Fitting a helical minibinder to a mixed hydrophobic and charged surface

How does a binder cover greasy side chains while satisfying the charges beside them? That is the problem posed by this site on phosphoenolpyruvate--glycerone phosphotransferase from Fusobacterium, where hydrophobic helix faces lie among glutamates, serines and polar loops.

Target sequence: MVGIVVVAHNPKLSQEIINFCMELKNSDFILENGGGTEDENGYGTCPEVIAKAIRKADQGDGVVILCDLGSSVMNAETAKERLKDEIKVEIVDAPIVEGTIVGVSSNHPKVNLETLVEFIKESKEFPKF

Starting minibinder, 86 residues: LLEVFRAAFDEAREEYRGRGDELIIWAILRQAFAGFFYDKLDDFLEDHSEDDFEEELSDEEFTREFKEELREEYGEEIDEMIEKKR

Modelled complex:
């Protein structure tokens, strides 16, 4: 199945987004925390931490990444480049909470990486106003 | 298949519009619908091709029956979540 990695600057925020989505998760895909630095619970993002999360989340079908902010995207792109010959990675431009909810609820053994990316983009269709 | 999935989901979703927290209900519906859609596709492909499935889904009666089965299978779970959110 396609793995999902959540990358917020606060690794506790990433974890609480994951905890919220765990009630929606009925399949064997991996939902992994990619936030923080190499320091335990360190605030920020780091390509090494993201790359480790990608490896943990991969089951051979690729990994999608959701990010909180632009610097998280930059570090996720660095991690993607480091793994380009090993794991197929897609960083999705979507709201981190809504995008994770959509990704977790839409993922299925028959859903490939490209299809899950398109499903996650649907999260932009939930305006609050 | 992606567009067929989206169209059928959107029709199934209309019945539950406005019944609670829109994203939470959407997520429960999506998870139930994705499971049911692909399980039905797998069962269908045992005896038919994928092209036959897409042709069957364009049939108005087949599409209606598909939506009714999805509602029956998952409507109770959705109603329970709505009651908890009230």

All structures and binding outcomes here are computed predictions, and none is measured in an experiment.

At the start, binder helix 1 lies against target Glu118, Phe119 and Glu122. Binder helix 2 crosses target Phe20, Leu24, Ile101 and Val102, and reaches the loop holding His108, Lys110 and Val111. Each mutant is made from, and compared with, the best design so far, called the template.

1. Problem: Do G35L and Y38T sacrifice binding strength? Solution: Yes, predicted strength drops. In the template, binder Gly35 grazes target His108, while Tyr38 rests on the target's His108, Lys110 and Val111. The mutant has no reliable pose, so crowding by leucine and lost reach with threonine are only possibilities. Neither mutation is kept.

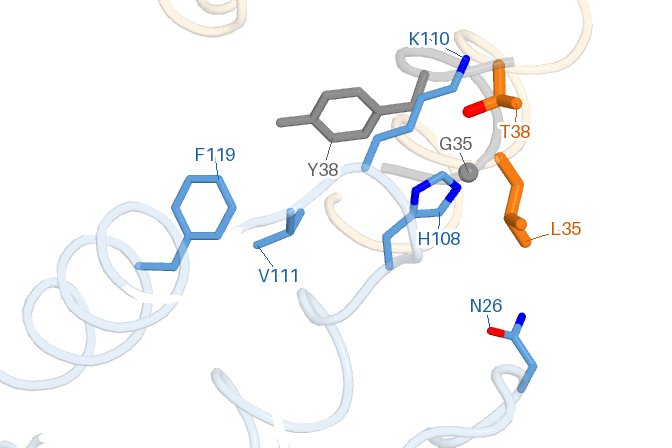
G35L and Y38T near target His108, Lys110 and Val111, with old side chains gray, new ones orange and target residues blue. Each close-up shows one of several predicted models, with close polar atoms joined by dashes; a bond that most other predictions lack is treated as absent in the text.

2. Problem: Do A27T and Q31H render the binder less effective? Solution: Yes, it is predicted to be less effective. Binder Ala27 sits against target Leu24, and binder Gln31 hydrogen-bonds to that residue's backbone. Branched threonine and rigid histidine may fit poorly here, but the new contacts cannot be established. The template stands.

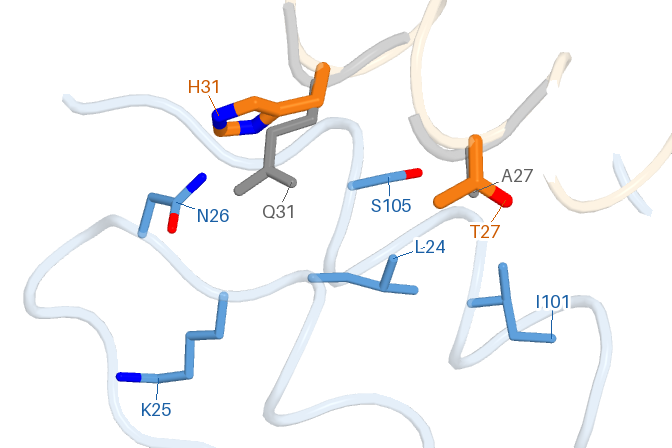
A27T and Q31H beside target Leu24, Asn26 and Ser105.

3. Problem: How does the F5I and A27G mutant bind compared with the template? Solution: It is expected to bind more weakly, and is set aside. Binder Phe5 and Ala27 originally meet target Phe119 and Leu24, respectively. Both replacements offer less hydrophobic surface, a plausible cause, although the mutant's placement is uncertain.

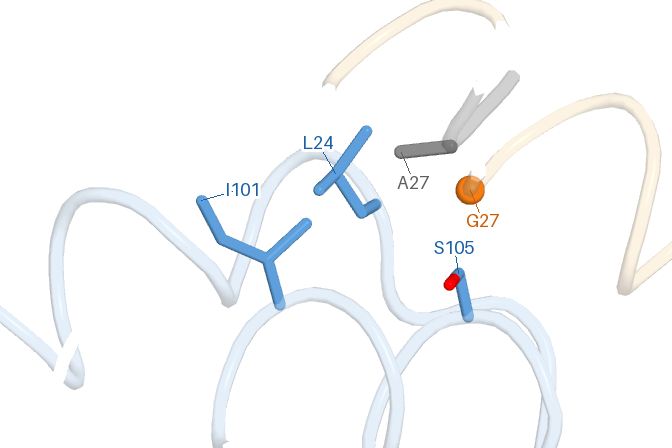
A27G with target Leu24, Ile101 and Ser105.

4. Problem: What is the impact of W26F on binding strength? Solution: Predicted strength increases greatly. Binder residue 26, in helix 2, lies against target Val102 and Phe126 with either side chain. The unchanged partners do not explain the gain, though the smaller ring may settle more easily into this hydrophobic patch. W26F enters the template.

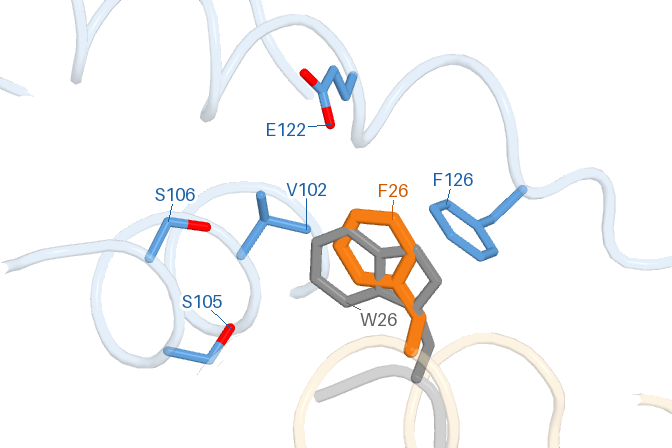
W26F among target Val102, Glu122 and Phe126.

5. Problem: If we make Q31M, do we lose affinity? Solution: No, predicted affinity is about the same. Binder Gln31 hydrogen-bonds to target Asn26 and the Leu24 backbone. Methionine instead nestles against both residues and keeps the backbone bond to target Ser105. Packing appears to compensate for the lost polar bonds, and the template retains glutamine.

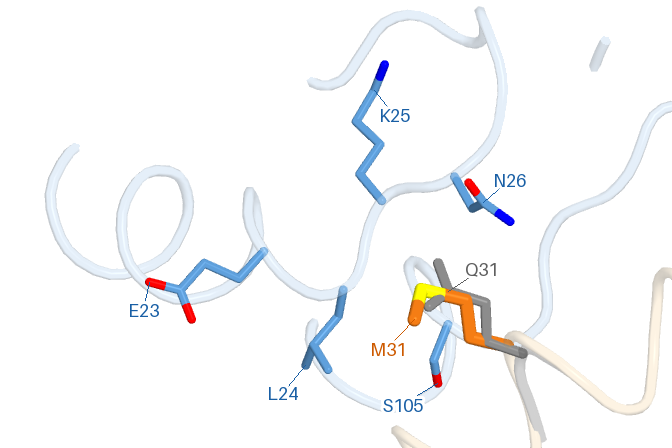
Q31M beside target Leu24, Asn26 and Ser105.

6. Problem: How do L2H and L23W affect the bound state? Solution: The modelled complex is strongly destabilised. At binder position 2, histidine keeps leucine's contact with target Glu118 but loses Phe119. At position 23, tryptophan leaves target Ile101 and meets Val102 and Ser123. Binder Arg6 also loses its bond to the target backbone, while gaining a salt bridge to target Glu125. Polarity or bulk could be responsible, and both mutations are dropped.

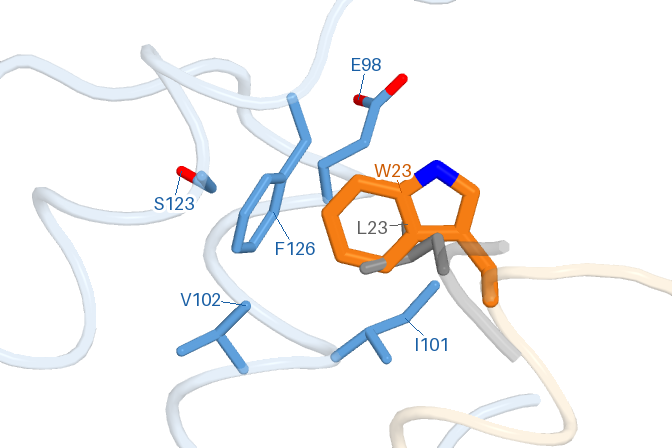
L23W among target Ile101, Val102, Ser123 and Phe126.

7. Problem: Do R6D and G35H sacrifice binding strength? Solution: Yes, computed strength falls. Binder Arg6 forms a salt bridge with target Glu122 and hydrogen-bonds to the Glu118 backbone. Aspartate loses both and puts a negative charge near Glu122, which probably repels it. Binder His35 makes fuller contact with target His108 than glycine does, but its separate effect is unknown. The template is unchanged.

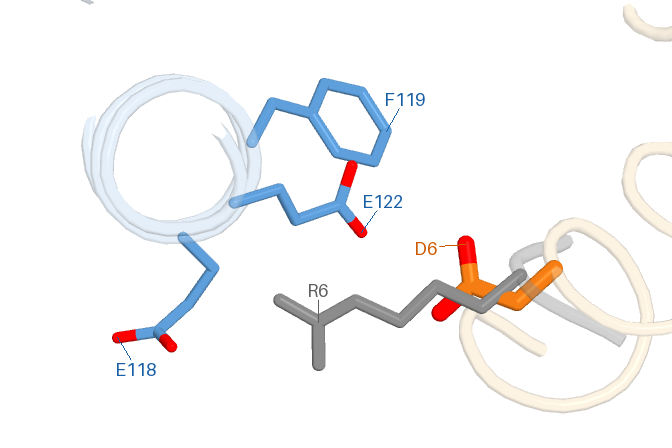
R6D facing target Glu118, Phe119 and Glu122.

8. Problem: Does R6V render the binder less effective? Solution: No, it is predicted to be about equally effective. Valine gives up arginine's salt bridge and hydrogen bond, only brushing target Phe119 and Glu122, while binder Phe26 gains contact with Glu122. Positive charge at position 6 thus seems dispensable here. With no improvement, Arg6 stays.

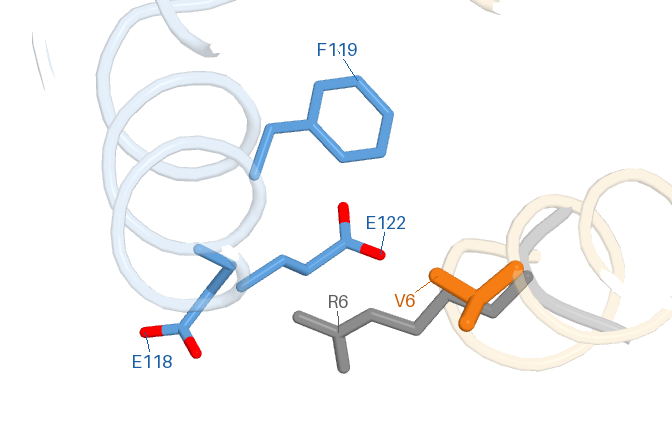
R6V facing target Glu118, Phe119 and Glu122.

9. Problem: How does the R6E and Y38I mutant bind compared with the template? Solution: It is predicted to bind far more weakly, and is discarded. No dependable arrangement emerges. Glutamate may repel target Glu122, arginine's former partner, and isoleucine may cover the target's His108 loop less well than tyrosine.

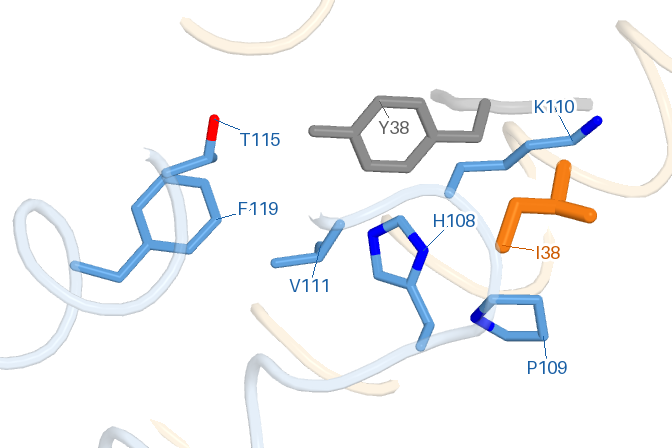
Y38I near target His108, Lys110 and Val111.

10. Problem: What is the impact of E22M on binding strength? Solution: Predicted strength decreases, so Glu22 remains. Both side chains reach target Phe126 from binder helix 2. Elsewhere, binder Arg13 loses contact with Phe126, while binder Lys85 gains contact with target Glu23. Glutamate might help position Arg13, but the contacts give no clear explanation.

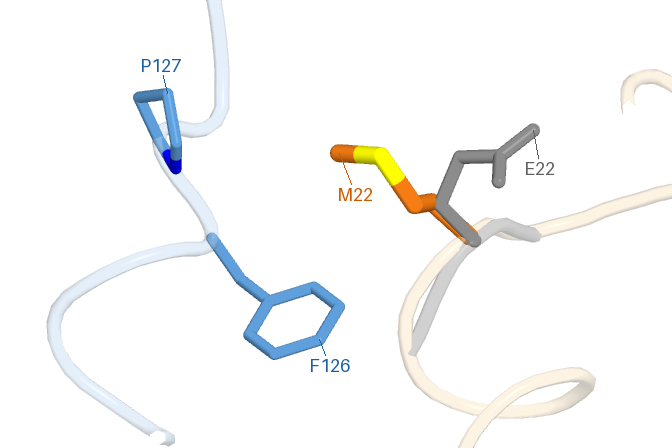
E22M beside target Phe126 and Pro127.

11. Problem: If we make R30H and Q31R, do we lose affinity? Solution: Yes, predicted affinity falls sharply. Binder Arg30 lies across target Ser105 and Ser106, hydrogen-bonds to Ser106 and pairs with Glu122. Histidine probably cannot span this network, and arginine at 31 may not reproduce glutamine's bonds to target Leu24 and Asn26. The mutant cannot be placed reliably and is not kept.

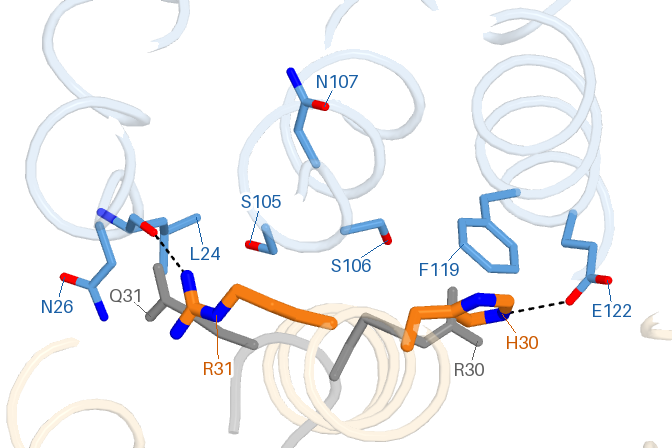
R30H and Q31R with target Leu24, Asn26, Ser106 and Glu122.

12. Problem: How do R6K and R30A affect the bound state? Solution: It is greatly destabilised in the prediction, and the template stands. Both binder arginines originally pair with target Glu122. Lysine preserves the charge at a position that tolerates valine, whereas alanine removes Arg30's polar group entirely. R30A is the likelier cause, although it is not tested alone and the mutant's geometry is uncertain.

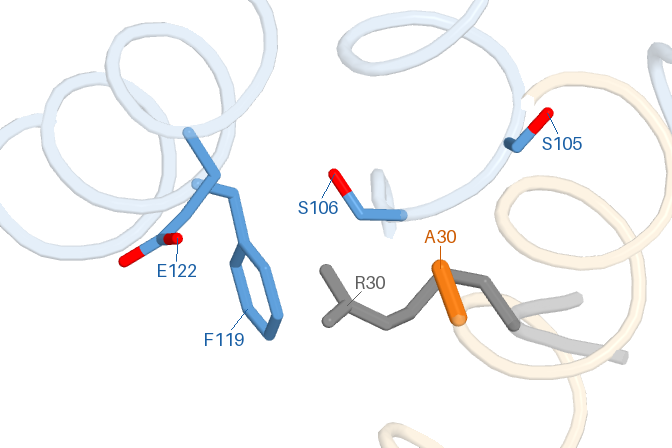
R30A near target Ser105, Ser106 and Glu122.

13. Problem: Do F26L and Y38T sacrifice binding strength? Solution: Yes, much of the predicted strength is lost. The binder gives up one ring against target Val102 and Phe126, and another against the target's His108 loop. Smaller side chains may leave both patches poorly covered, but there is no trustworthy pose to check. Both rings stay in the template.

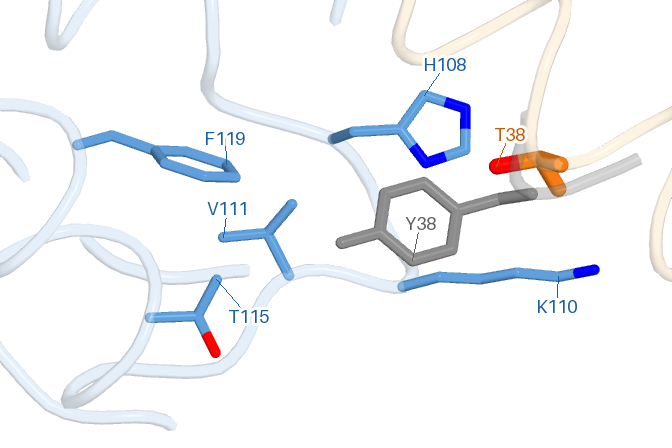
Y38T near target His108, Lys110 and Val111.

14. Problem: Do Q31M and L70F render the binder less effective? Solution: No, it is predicted to be more effective. Binder Met31 again trades side-chain hydrogen bonds for packing against target Leu24 and Asn26. Binder position 70, in helix 4, has no lasting target contact before or after. Since Q31M alone is neutral, the gain points to L70F or the combination, perhaps through packing within the binder. Both join the template.

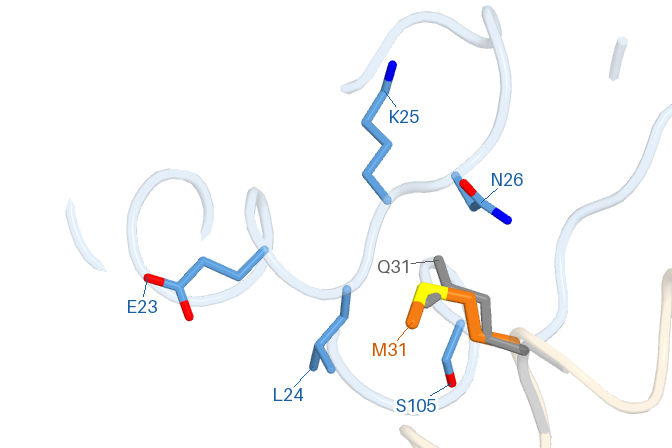
Q31M with target Leu24, Asn26 and Ser105.

15. Problem: How does the R6N and Y38R mutant bind compared with the template? Solution: Its computed binding is far weaker. Binder Asn6 loses arginine's bonds to target Glu118 and Glu122 and merely skims Phe119. Binder Arg38 abandons tyrosine's loop contacts and only grazes target Pro109, possibly repelled by Lys110. Neither is carried forward.

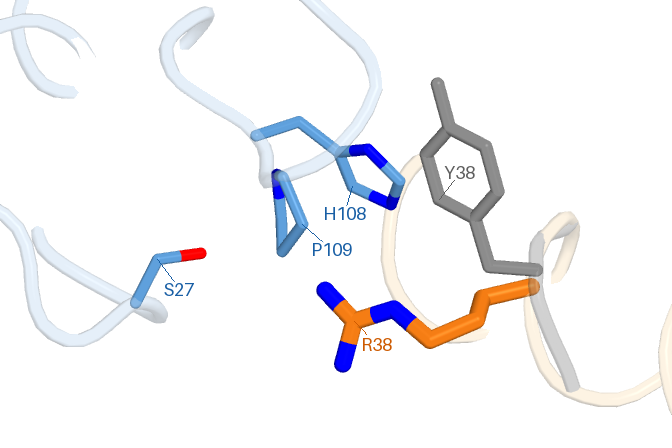
Y38R near target His108 and Pro109, with the old binder overlaid on the new pose.

16. Problem: What is the impact of F5I and Y38Q on binding strength? Solution: Predicted strength decreases steeply. Binder positions 5 and 2 both lose target Phe119, and binder Gln38 retains only a faint touch on target Lys110. New contacts near target Phe20 and Glu23 apparently cannot replace the aromatic packing. The template is unchanged.

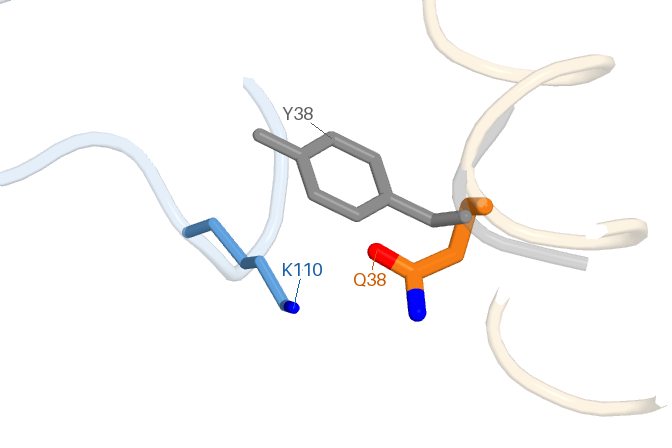
Y38Q near target Lys110, with the old binder overlaid on the new pose.

17. Problem: If we make F5M and Y38E, do we lose affinity? Solution: Yes, expected affinity falls a long way. Binder Met5 loses phenylalanine's hold on target Phe119, and binder Arg6 loses its polar bonds. Binder Glu38 touches target Lys110 without forming a salt bridge, and leaves His108 and Val111. Flexibility and opposite charge together seem poor substitutes for the rings, and the pair is dropped.

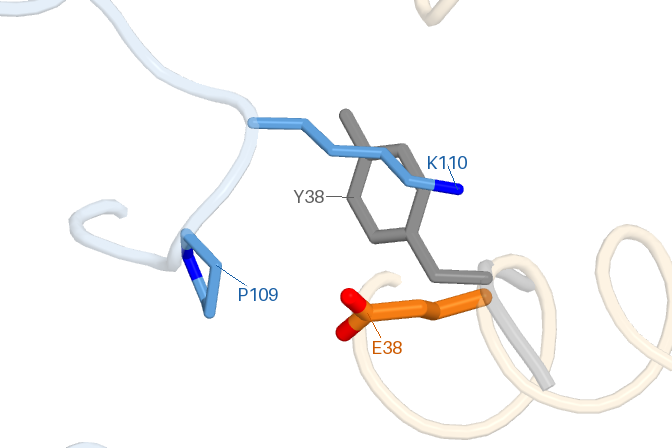
Y38E near target Pro109 and Lys110, with the old binder overlaid on the new pose.

18. Problem: How do A32F and T63R affect the bound state? Solution: The modelled complex is stabilised. Binder Phe32 lightly touches target Asn26, where alanine has no steady contact, and position 63 in binder helix 4 stays off the interface. Binder Met31 gains a backbone hydrogen bond to target Asn26 and packing against Ser105, while binder Arg6 adds packing against target Glu122. The binder may seat more snugly, though neither mutation can be credited alone. Both are kept.

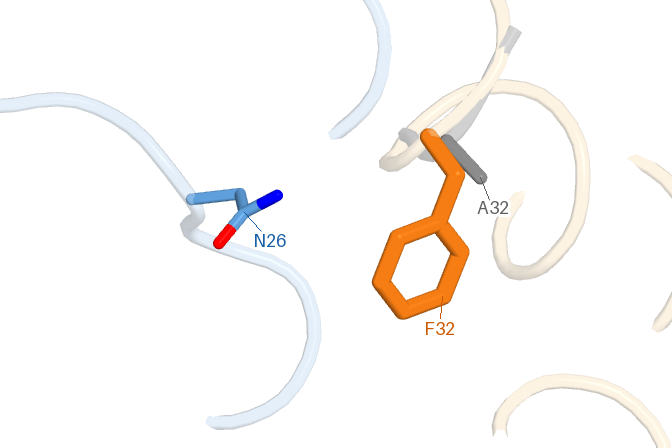
A32F beside target Asn26.

The best design is mutant 18, which carries W26F, Q31M, A32F, T63R and L70F. It has a confidently modelled interface and is predicted to bind far better than the start.

Final sequence: LLEVFRAAFDEAREEYRGRGDELIIFAILRMFFAGFFYDKLDDFLEDHSEDDFEEELSDEEFRREFKEEFREEYGEEIDEMIEKKR

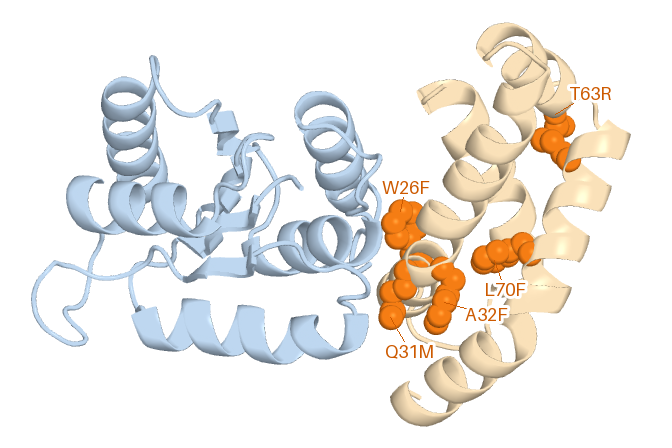
The final complex, with the target pale blue, the binder pale orange and side chains that differ from the start as orange spheres.

What does this target want? The predictions favor hydrophobic side chains of fitting size along binder helix 2. The clearest case is phenylalanine over tryptophan at 26, against target Val102 and Phe126. Paired mutations also support binder Leu23 on target Ile101, Ala27 on target Leu24, and Tyr38 across the target's His108 loop, with Leu2 and Phe5 of helix 1 covering target Phe119.

Among the binder's polar positions, the predictions favor keeping Glu22, and Arg30 to link target Ser106 and Glu122. Binder position 31 accepts glutamine or methionine, and position 6 arginine or valine. Phe32, Arg63 and Phe70 accompany predicted gains with little or no target contact. The changes to avoid are acids at 6, shorter residues at 30, and loss of the rings at 5 and 38, bearing in mind that each is tested only alongside another mutation.